Nanobody design against a TrmB N-terminal domain protein

A glutamate on one of the target's helices sits in the middle of this site, within reach of all three CDR loops of the starting nanobody. The target is a transcription regulator TrmB N-terminal domain-containing protein, and the binder is a 117-residue VHH. Every statement about binding rests on a computed assessment of a predicted structure, and nothing here is measured.

Target sequence: MSDTPEMSDLLDAEDPRFQQVLSCVFGIKTHESRTYLTLLDHPGSTVAELADVLDRDRSNINRSLTTLIEKGLAERERRLLDSGGYIYQYTGTELPEAKSMLHDALDEWVERVHRSIDDYGEEAAS

Starting nanobody: DVQLVESGGGVVQPGGSLRLSCVASGYTISDASMGWYRQAPGKEREKVAHILRSGSTIYADSAKGRFTISRDESKNTVYLQMNSLRPEDTAAYYCRALFLDDEDVYWGQGTLVTVSS

Folding the sequences together gives this model.
């Protein structure tokens, strides 16, 4: 159950945590939501730094960041180091915008569910 | 030829304070994520505090409110100010550097902190 939590898990929770809401509504894994929240606390983190902070390997962090970028929850920027090398720095979408996205996604999902409920059986009757 | 040298450890009474220093050579800490770890006898090494390249800090629950990590790039040094020390803080304290261009990790030799009444 470390994969994407289902809506029933959220409904059974007495006080669902924001991390659980993120995972359920955006359809992302729990550790991906944790990565996003960590980026909010530590903007400009690199993959190596996030791997350290979260005690996960770099490949797992890279996959999580890819998912977050696809969902519009993170972005990256290339930065030149004093040594002359390059790194990518990641930032999370600011919390007010992410909350607005969550409300919109939930409303849209609910509307699709309502339509599915209403539409079931209509084609068979016709 | 990257070296991290810790200092400032010692014996203190409960409630006392110590300031640990870690001087880096062979690399600038401005391109690094720095941290302090500790290992008590018979226990695994654990995170105490991190300061990321951005300057953002992260503390273990056991350190929050009592310890402060900081750095001085002009001296290529990272510090751990430890206040309100307790016997359970007794450990060897290690400086750790993650250099972001090659992503290699380096450790210092450790400095011993003993908190006893």
């Amino acid at each position: 159950m470390s994969d994407t939590p289902e809506m029933s898990d959220l409904l059974d929770a007495e006080d669902p945590r924001f991390q659980q809401v993120l995972s359920c509504v955006f359809g992302i894994k729990t550790h991906e939501s944790r990565t996003y929240l960590t980026l909010l606390d530590h903007p400009g983190s690199t993959v190596a730094e996030l791997a350290d902070v979260l005690d996960r390997d770099r490949s797992n962090i890279n996959r999580s960041l890819t998912t977050l970028i696809e969902k519009g929850l993170a972005e990256r920027e290339r930065r030149l180091l004093d040594s002359g090398g390059y790194i990518y720095q990641y930032t999370g979408t600011e919390l007010p915008e992410a909350k607005s996205m969550l409300h919109d996604a939930l409303d849209e999902w609910v509307e699709r569910v309502h339509r599915s409920i209403d539409d079931y059986g209509e084609e068979a009757a016709s | 030829d990257v070296q991290l040298v810790e200092s400032g450890g010692g014996v203190v009474q409960p409630g006392g304070s110590l300031r640990l220093s870690c001087v880096a050579s062979g690399y600038t800490i401005s391109d690094a994520s720095m941290g302090w770890y500790r290992q008590a006898p018979g226990k695994e090494r654990e995170k105490v505090a991190h300061i990321l390249r951005s300057g953002s800090t992260i503390y273990a629950d056991s350190a929050k409110g009592r310890f402060t990590i900081s750095r001085d790039e002009s001296k290529n040094t990272v510090y751990l100010q430890m206040n309100s020390l307790r016997p359970e803080d007794t450990a060897a304290y290690y400086c750790r550097a993650l250099f972001l261009d090659d992503e290699d990790v380096y450790w210092g030799q450790g400095t011993l902190v003993t908190v006893s009444s």

Numbering runs sequentially along each chain and follows no antibody scheme. The central glutamate is target Glu49, contacted at the start by binder Ser33, Leu52, Arg53 and Leu100. Around it, CDR1 reaches target Leu81, Asp82 and Ser83, CDR2 lies against target His42, and CDR3 meets target Ala48, Asp52 and Arg58.

1. The S30N + D31S + T57K variant should bind far less tightly than the starting design. In CDR1, Ser30 originally hydrogen bonds to target Asp82, while binder Asp31 rests against target Leu81 and Asp82 and bonds to the backbone of Ser83. Thr57 in CDR2 only grazes target His42. The variant cannot be placed reliably on the target, so there are no new contacts to read. Disturbed CDR1 hydrogen bonds may be the cause, but the three mutations cannot be separated, and all are dropped.

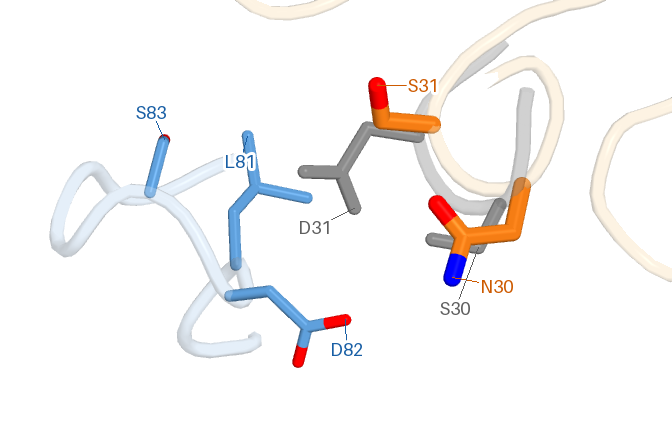
D31S and S30N beside target Leu81, Asp82 and Ser83, with old side chains in gray, new ones in orange and target residues in blue. These views use one predicted model apiece and draw its polar contacts as dashes; the description keeps to bonds found in a majority of the models.

2. The binder receives S33M + S56T, and the predicted outcome is a steep decline in binding. Ser33 in CDR1 lies against target Glu49, and Ser56 in CDR2 hydrogen bonds to target His42. With a long, flexible methionine and a branched threonine in their places, no dependable binding geometry emerges. Either mutation could be responsible, and neither is kept.

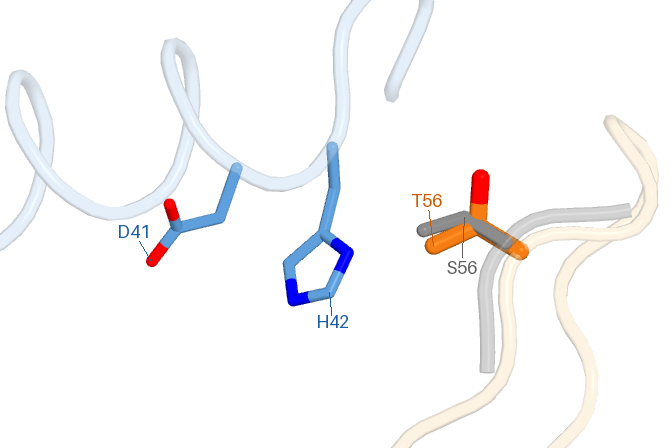
S56T beside target Asp41 and His42.

3. Against the starting design, L52F + L98I is predicted to make a much poorer binder. Leu52 in CDR2 sits against target His42 and Glu49, and Leu98 in CDR3 covers target Ala48. Both replacements keep the hydrophobic character and alter the shape. The resulting complex is too uncertain to show what goes amiss, and the pair is discarded.

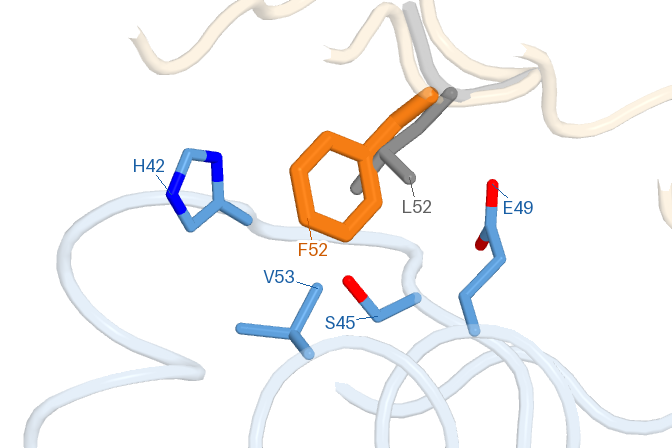
L52F among target His42, Ser45, Glu49 and Val53.

4. It would seem that L52S leaves the computed affinity far lower. Serine is too short and polar to fill the space that binder Leu52 occupies against target His42 and Glu49, and the variant has no well-defined placement. Because this mutation stands alone, it suggests that the position needs a substantial nonpolar side chain. The starting design stays.

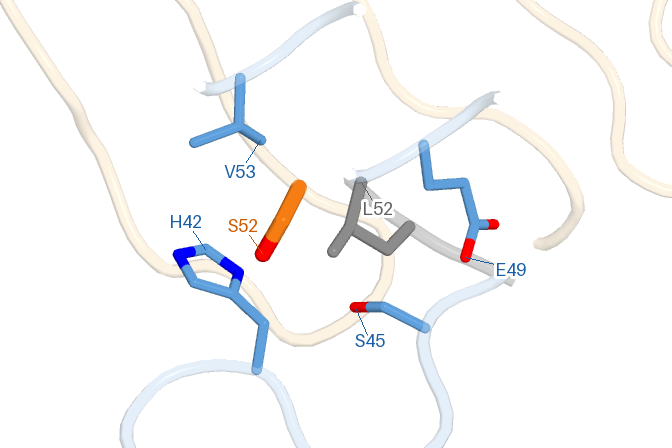
L52S among target His42, Ser45, Glu49 and Val53.

5. In the E103P variant, the modeled interaction is greatly weakened. Glu103 in CDR3 forms a salt bridge with target Arg58 and also touches target Ala48. Proline removes the charge and restricts the backbone, either of which could unsettle the loop. No trustworthy complex is available to distinguish the two effects, and the glutamate is retained.

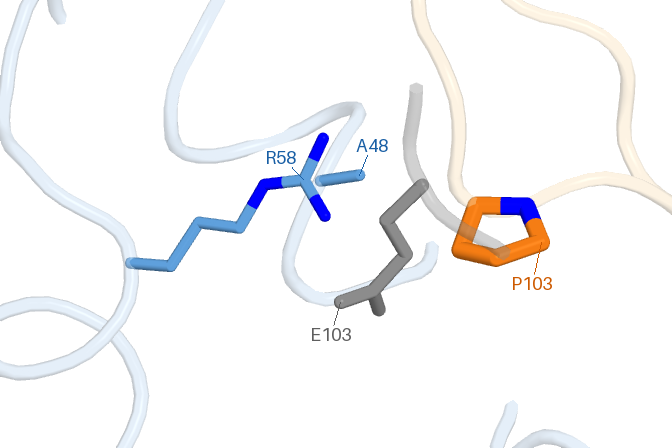
E103P beside target Ala48 and Arg58.

6. This round models S33F + L52F + L100D, which appears to enhance binding. Binder Phe33 extends beyond target Glu49 to Asp52 and Val53, and binder Phe52 adds target Ser45 and Val53 to the leucine's contacts. In CDR3, Asp100 gives up target Glu49 but keeps Ile87, hydrogen bonds to Thr46 and the backbone of Ala48, and uses its own backbone to bond to Arg58. Binder Phe99 also gains a backbone bond to target Arg58, while binder Ile58 draws away from target His42 and Val53.

The two rings plausibly cover the helix face together, while the carboxylate suits the start of the helix, where backbone NH groups lack partners. No single mutation can take the credit, although L52F also featured in round 3, so its companions evidently matter. All three are carried forward in the best design so far.

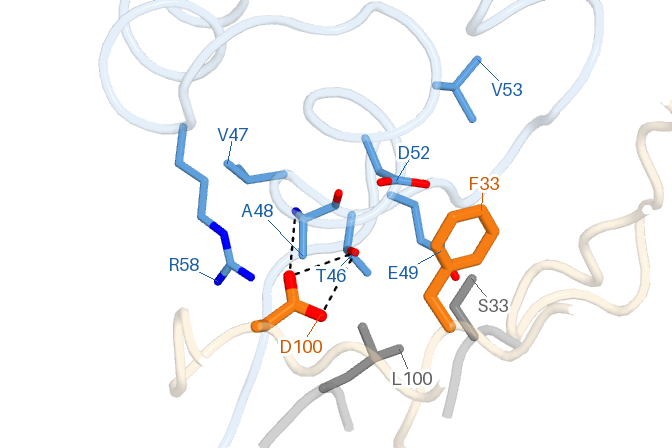
L100D and S33F with target Thr46, Val47, Ala48, Glu49, Asp52, Val53 and Arg58.

7. The I58G + F99Y + D100E variant should bind less tightly than the best design so far. Glycine removes the light touch of binder Ile58 on target His42 and Val53, and binder Tyr99 lacks the backbone bond that phenylalanine makes to target Arg58. Binder Glu100 keeps the aspartate's hydrogen bonds. Elsewhere, binder Phe33 loses target Val53 and binder Leu98 loses target Asp52. The contacts point more toward positions 58 and 99 than toward 100, without isolating either, and the set is dropped.

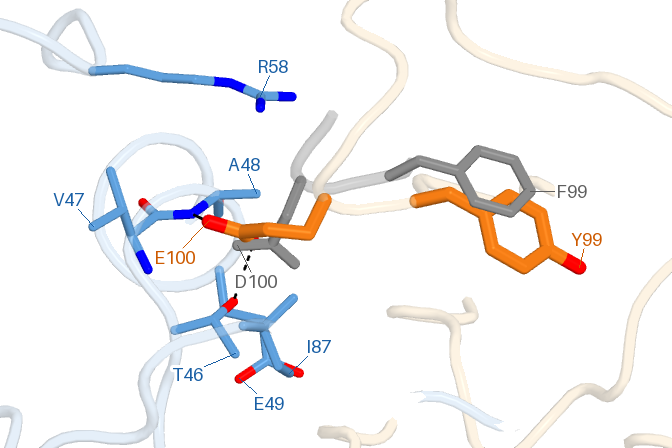
D100E and F99Y with target Thr46, Val47, Ala48, Glu49, Arg58 and Ile87.

8. A single mutation, S54A, is made, and the predicted outcome is an improvement. Ser54 in CDR2 only brushes target Pro43, whereas alanine settles against target Gly44. Glycine leaves the loop backbone exposed, and a methyl group probably suits that surface better than a hydroxyl with no bonding partner on the target. Ala54 joins the best design so far.

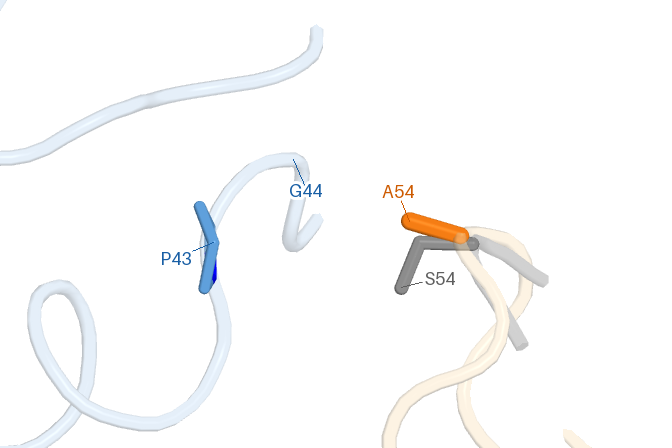
S54A beside target Pro43 and Gly44.

9. Against the best design so far, T57Y + R96W is predicted to give a poorer binder. Binder position 57 remains at the fringe of target His42 with either side chain. Arg96 in CDR3 has a salt bridge to target Asp52, whereas tryptophan finds no lasting contact. Both binder phenylalanines on the helix face lose some packing. New polar contacts appear, including one from binder His50 to target Asp52, but apparently do not compensate. The missing salt bridge is the likeliest cause, and neither mutation is kept.

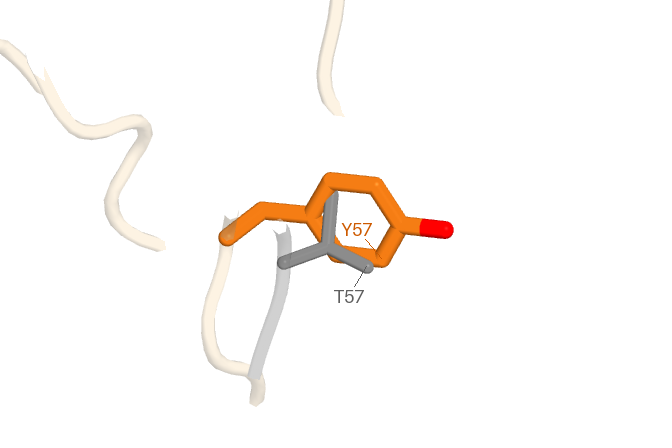
T57Y, with no target residue near enough to be drawn.

10. It would seem that F52W leaves the predicted affinity much lower. Binder Trp52 touches the same target residues as phenylalanine (His42, Ser45, Glu49 and Val53) and even adds a hydrogen bond to Ser45. The contacts therefore do not explain the loss, though the larger ring may fit with some strain. Phe52 stays.

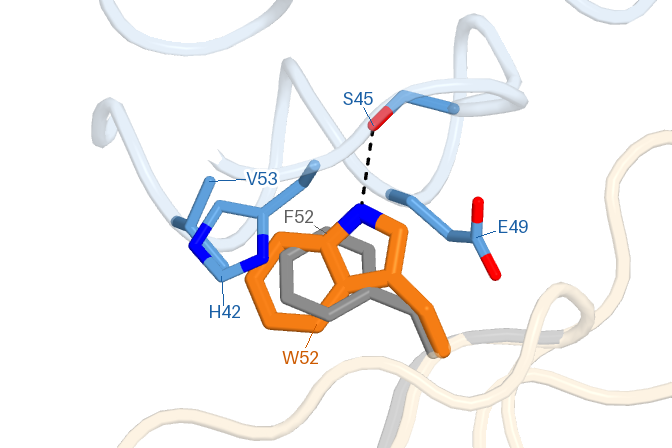
F52W among target His42, Ser45, Glu49 and Val53.

11. In the S30G variant, the computed interaction is about as strong as before. By this stage binder Ser30 hardly reaches target Asp82, and glycine instead makes a backbone hydrogen bond to target Arg79. The serine side chain seems to contribute little in this setting. With no clear gain, the mutation is not adopted.

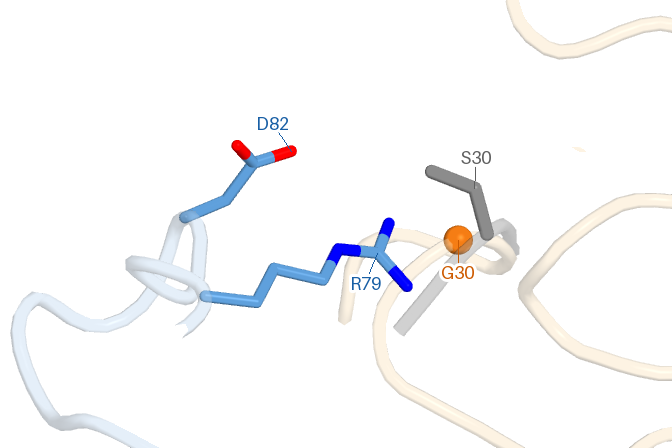
S30G beside target Arg79 and Asp82.

12. Modeled here is F33I, which appears to impair binding severely. Binder Phe33 spans target Glu49, Asp52 and Val53, and with isoleucine the nanobody has no reliable position on the target. Hydrophobicity alone seems insufficient, as a short, branched side chain probably cannot cover the helix the way a flat ring does. The result with methionine in round 2 is consistent with this, and Phe33 is retained.

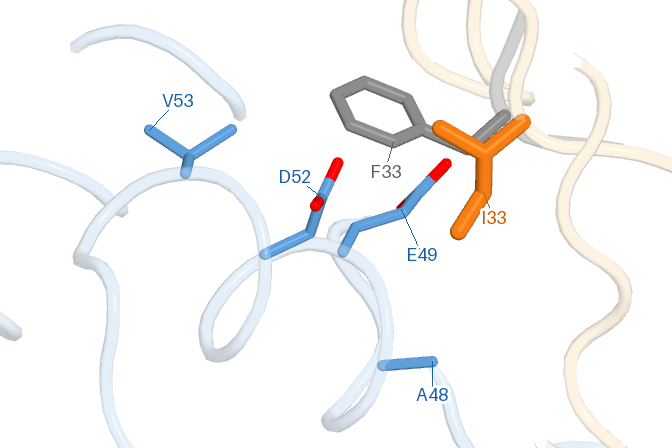
F33I with target Ala48, Glu49, Asp52 and Val53.

13. The D102T variant should hold the target less tightly than the best design so far. Asp102 in CDR3 bonds through its backbone to target Arg58, while threonine makes no consistent contact, although binder Glu103 now leans on that arginine. Since the lost bond belongs to the backbone, the aspartate may act by shaping the loop or by drawing it toward the positive charge. The mutation is dropped.

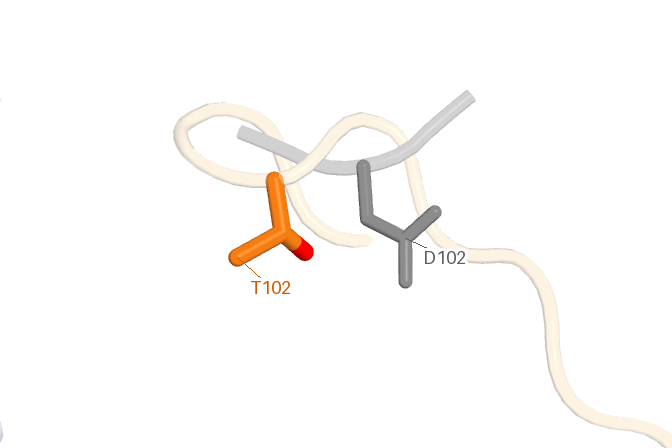
D102T, with no target residue within drawing range.

14. The binder takes D31Y + S56D, and the expected outcome is a sharp decline in binding. Binder Tyr31 stays against target Leu81 and replaces a like-charge approach to target Asp82 with a hydrogen bond. Binder Asp56 keeps the serine's bond to target His42. These local contacts look harmless and do not account for the drop. The cost may lie farther away, where binder Asp100 loses its bond to target Thr46, binder Arg53 its packing against target Glu49, and binder Thr28 its contact with target Asp82. Both mutations are discarded.

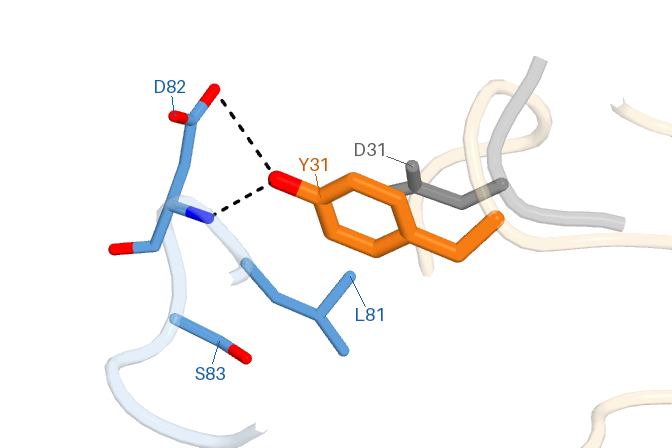
D31Y beside target Leu81, Asp82 and Ser83.

15. Against the best design so far, R53L + D100E is predicted to make a better binder. In CDR2, Leu53 keeps the arginine's backbone bond and packing with target Glu49, though it no longer reaches Ile87. Binder Glu100 retains the bonds to target Thr46 and Arg58 and now bonds to the backbones of both Val47 and Ala48. Meanwhile, target Arg79 gains a salt bridge with binder Asp31 and a bond to the backbone of binder Ser30.

The longer acid may cap the helix more fully, and removing the binder's arginine may free target Arg79 to engage CDR1. D100E was also part of the losing set in round 7, so it cannot be credited alone. Both mutations are carried forward.

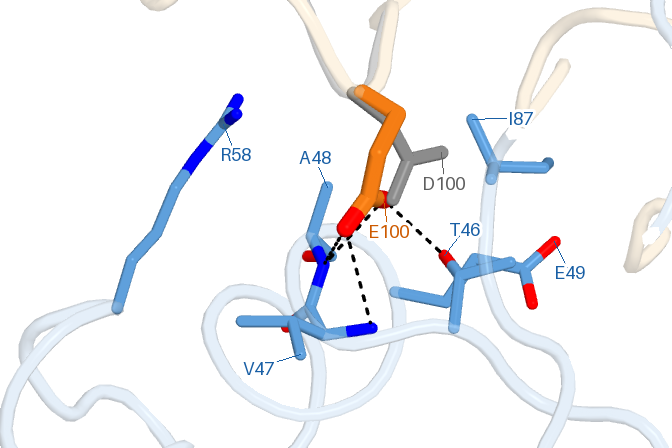
D100E with target Thr46, Val47, Ala48, Glu49, Arg58 and Ile87.

16. It would seem that L98P + F99R lowers the modeled affinity. Binder Leu98 rests on target Ala48 and Asp52, and proline holds neither contact. Binder Arg99 merely skims target Arg58, without the backbone bond made by phenylalanine. CDR1 also shifts its contacts toward target Asp82 and Ser83 and loses the salt bridge to Arg79. A stiffened CDR3 and a positive charge beside target Arg58 could both contribute, and the pair is not kept.

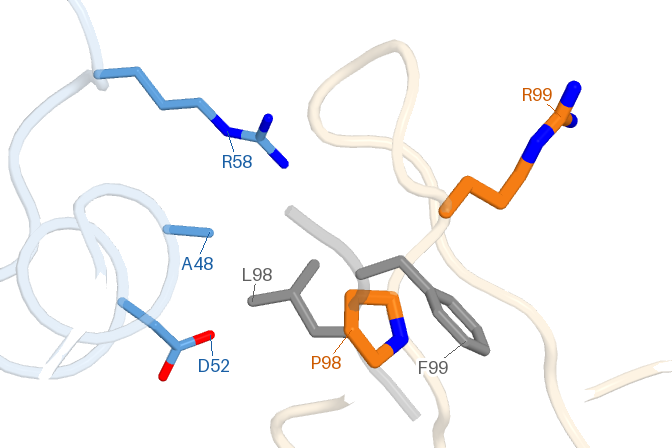
L98P and F99R beside target Ala48, Asp52 and Arg58.

17. In the L98V variant, the predicted interaction is essentially preserved. The shorter valine has only glancing contact with target Ala48, Asp52 and Arg58, so the closer packing of binder Leu98 appears dispensable. This hints that the decline in round 16 has more to do with the proline backbone or the added arginine. Leu98 stays.

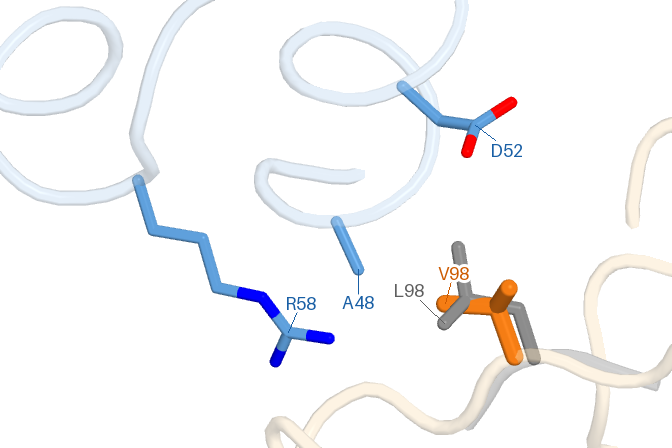
L98V beside target Ala48, Asp52 and Arg58.

The best design overall comes from round 15 and differs from the start by S33F + L52F + R53L + S54A + L100E. It is predicted to bind far better than the starting nanobody, and its interface is modeled with confidence.

Final nanobody: DVQLVESGGGVVQPGGSLRLSCVASGYTISDAFMGWYRQAPGKEREKVAHIFLAGSTIYADSAKGRFTISRDESKNTVYLQMNSLRPEDTAAYYCRALFEDDEDVYWGQGTLVTVSS

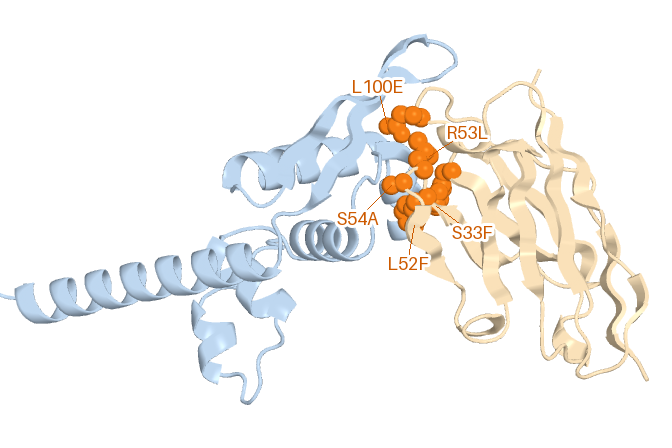
The whole final complex, with the target in pale blue, the binder in pale orange and the side chains that differ from the start as orange spheres.

For this target, the predictions favor phenylalanines at binder positions 33 and 52, covering the helix face at target Glu49, Asp52 and Val53 and the neighboring His42 and Ser45. They also favor an acid at binder position 100, bonding to target Thr46 and the backbone at the start of the helix. The best combination has glutamate there and leucine at binder position 53, along with a small alanine at 54 against target Gly44.

Around that core, the favored design pairs binder Arg96 and framework Lys47 with target Asp52, binder Asp31 with target Arg79, and binder Ser56 with target His42. An acidic CDR3, including Asp102 and Glu103, lies beside target Arg58 and holds it through backbone hydrogen bonds. Binder position 30 tolerates glycine, and 98 tolerates valine.

The clearest things to avoid in the binder are serine or tryptophan at 52, isoleucine at 33, threonine at 102 and proline at 103, each of which lowers predicted binding by itself. Replacing Arg96, Phe99, Asp31 or Ser56 in the binder also looks unfavorable, although that evidence comes only from combined mutations.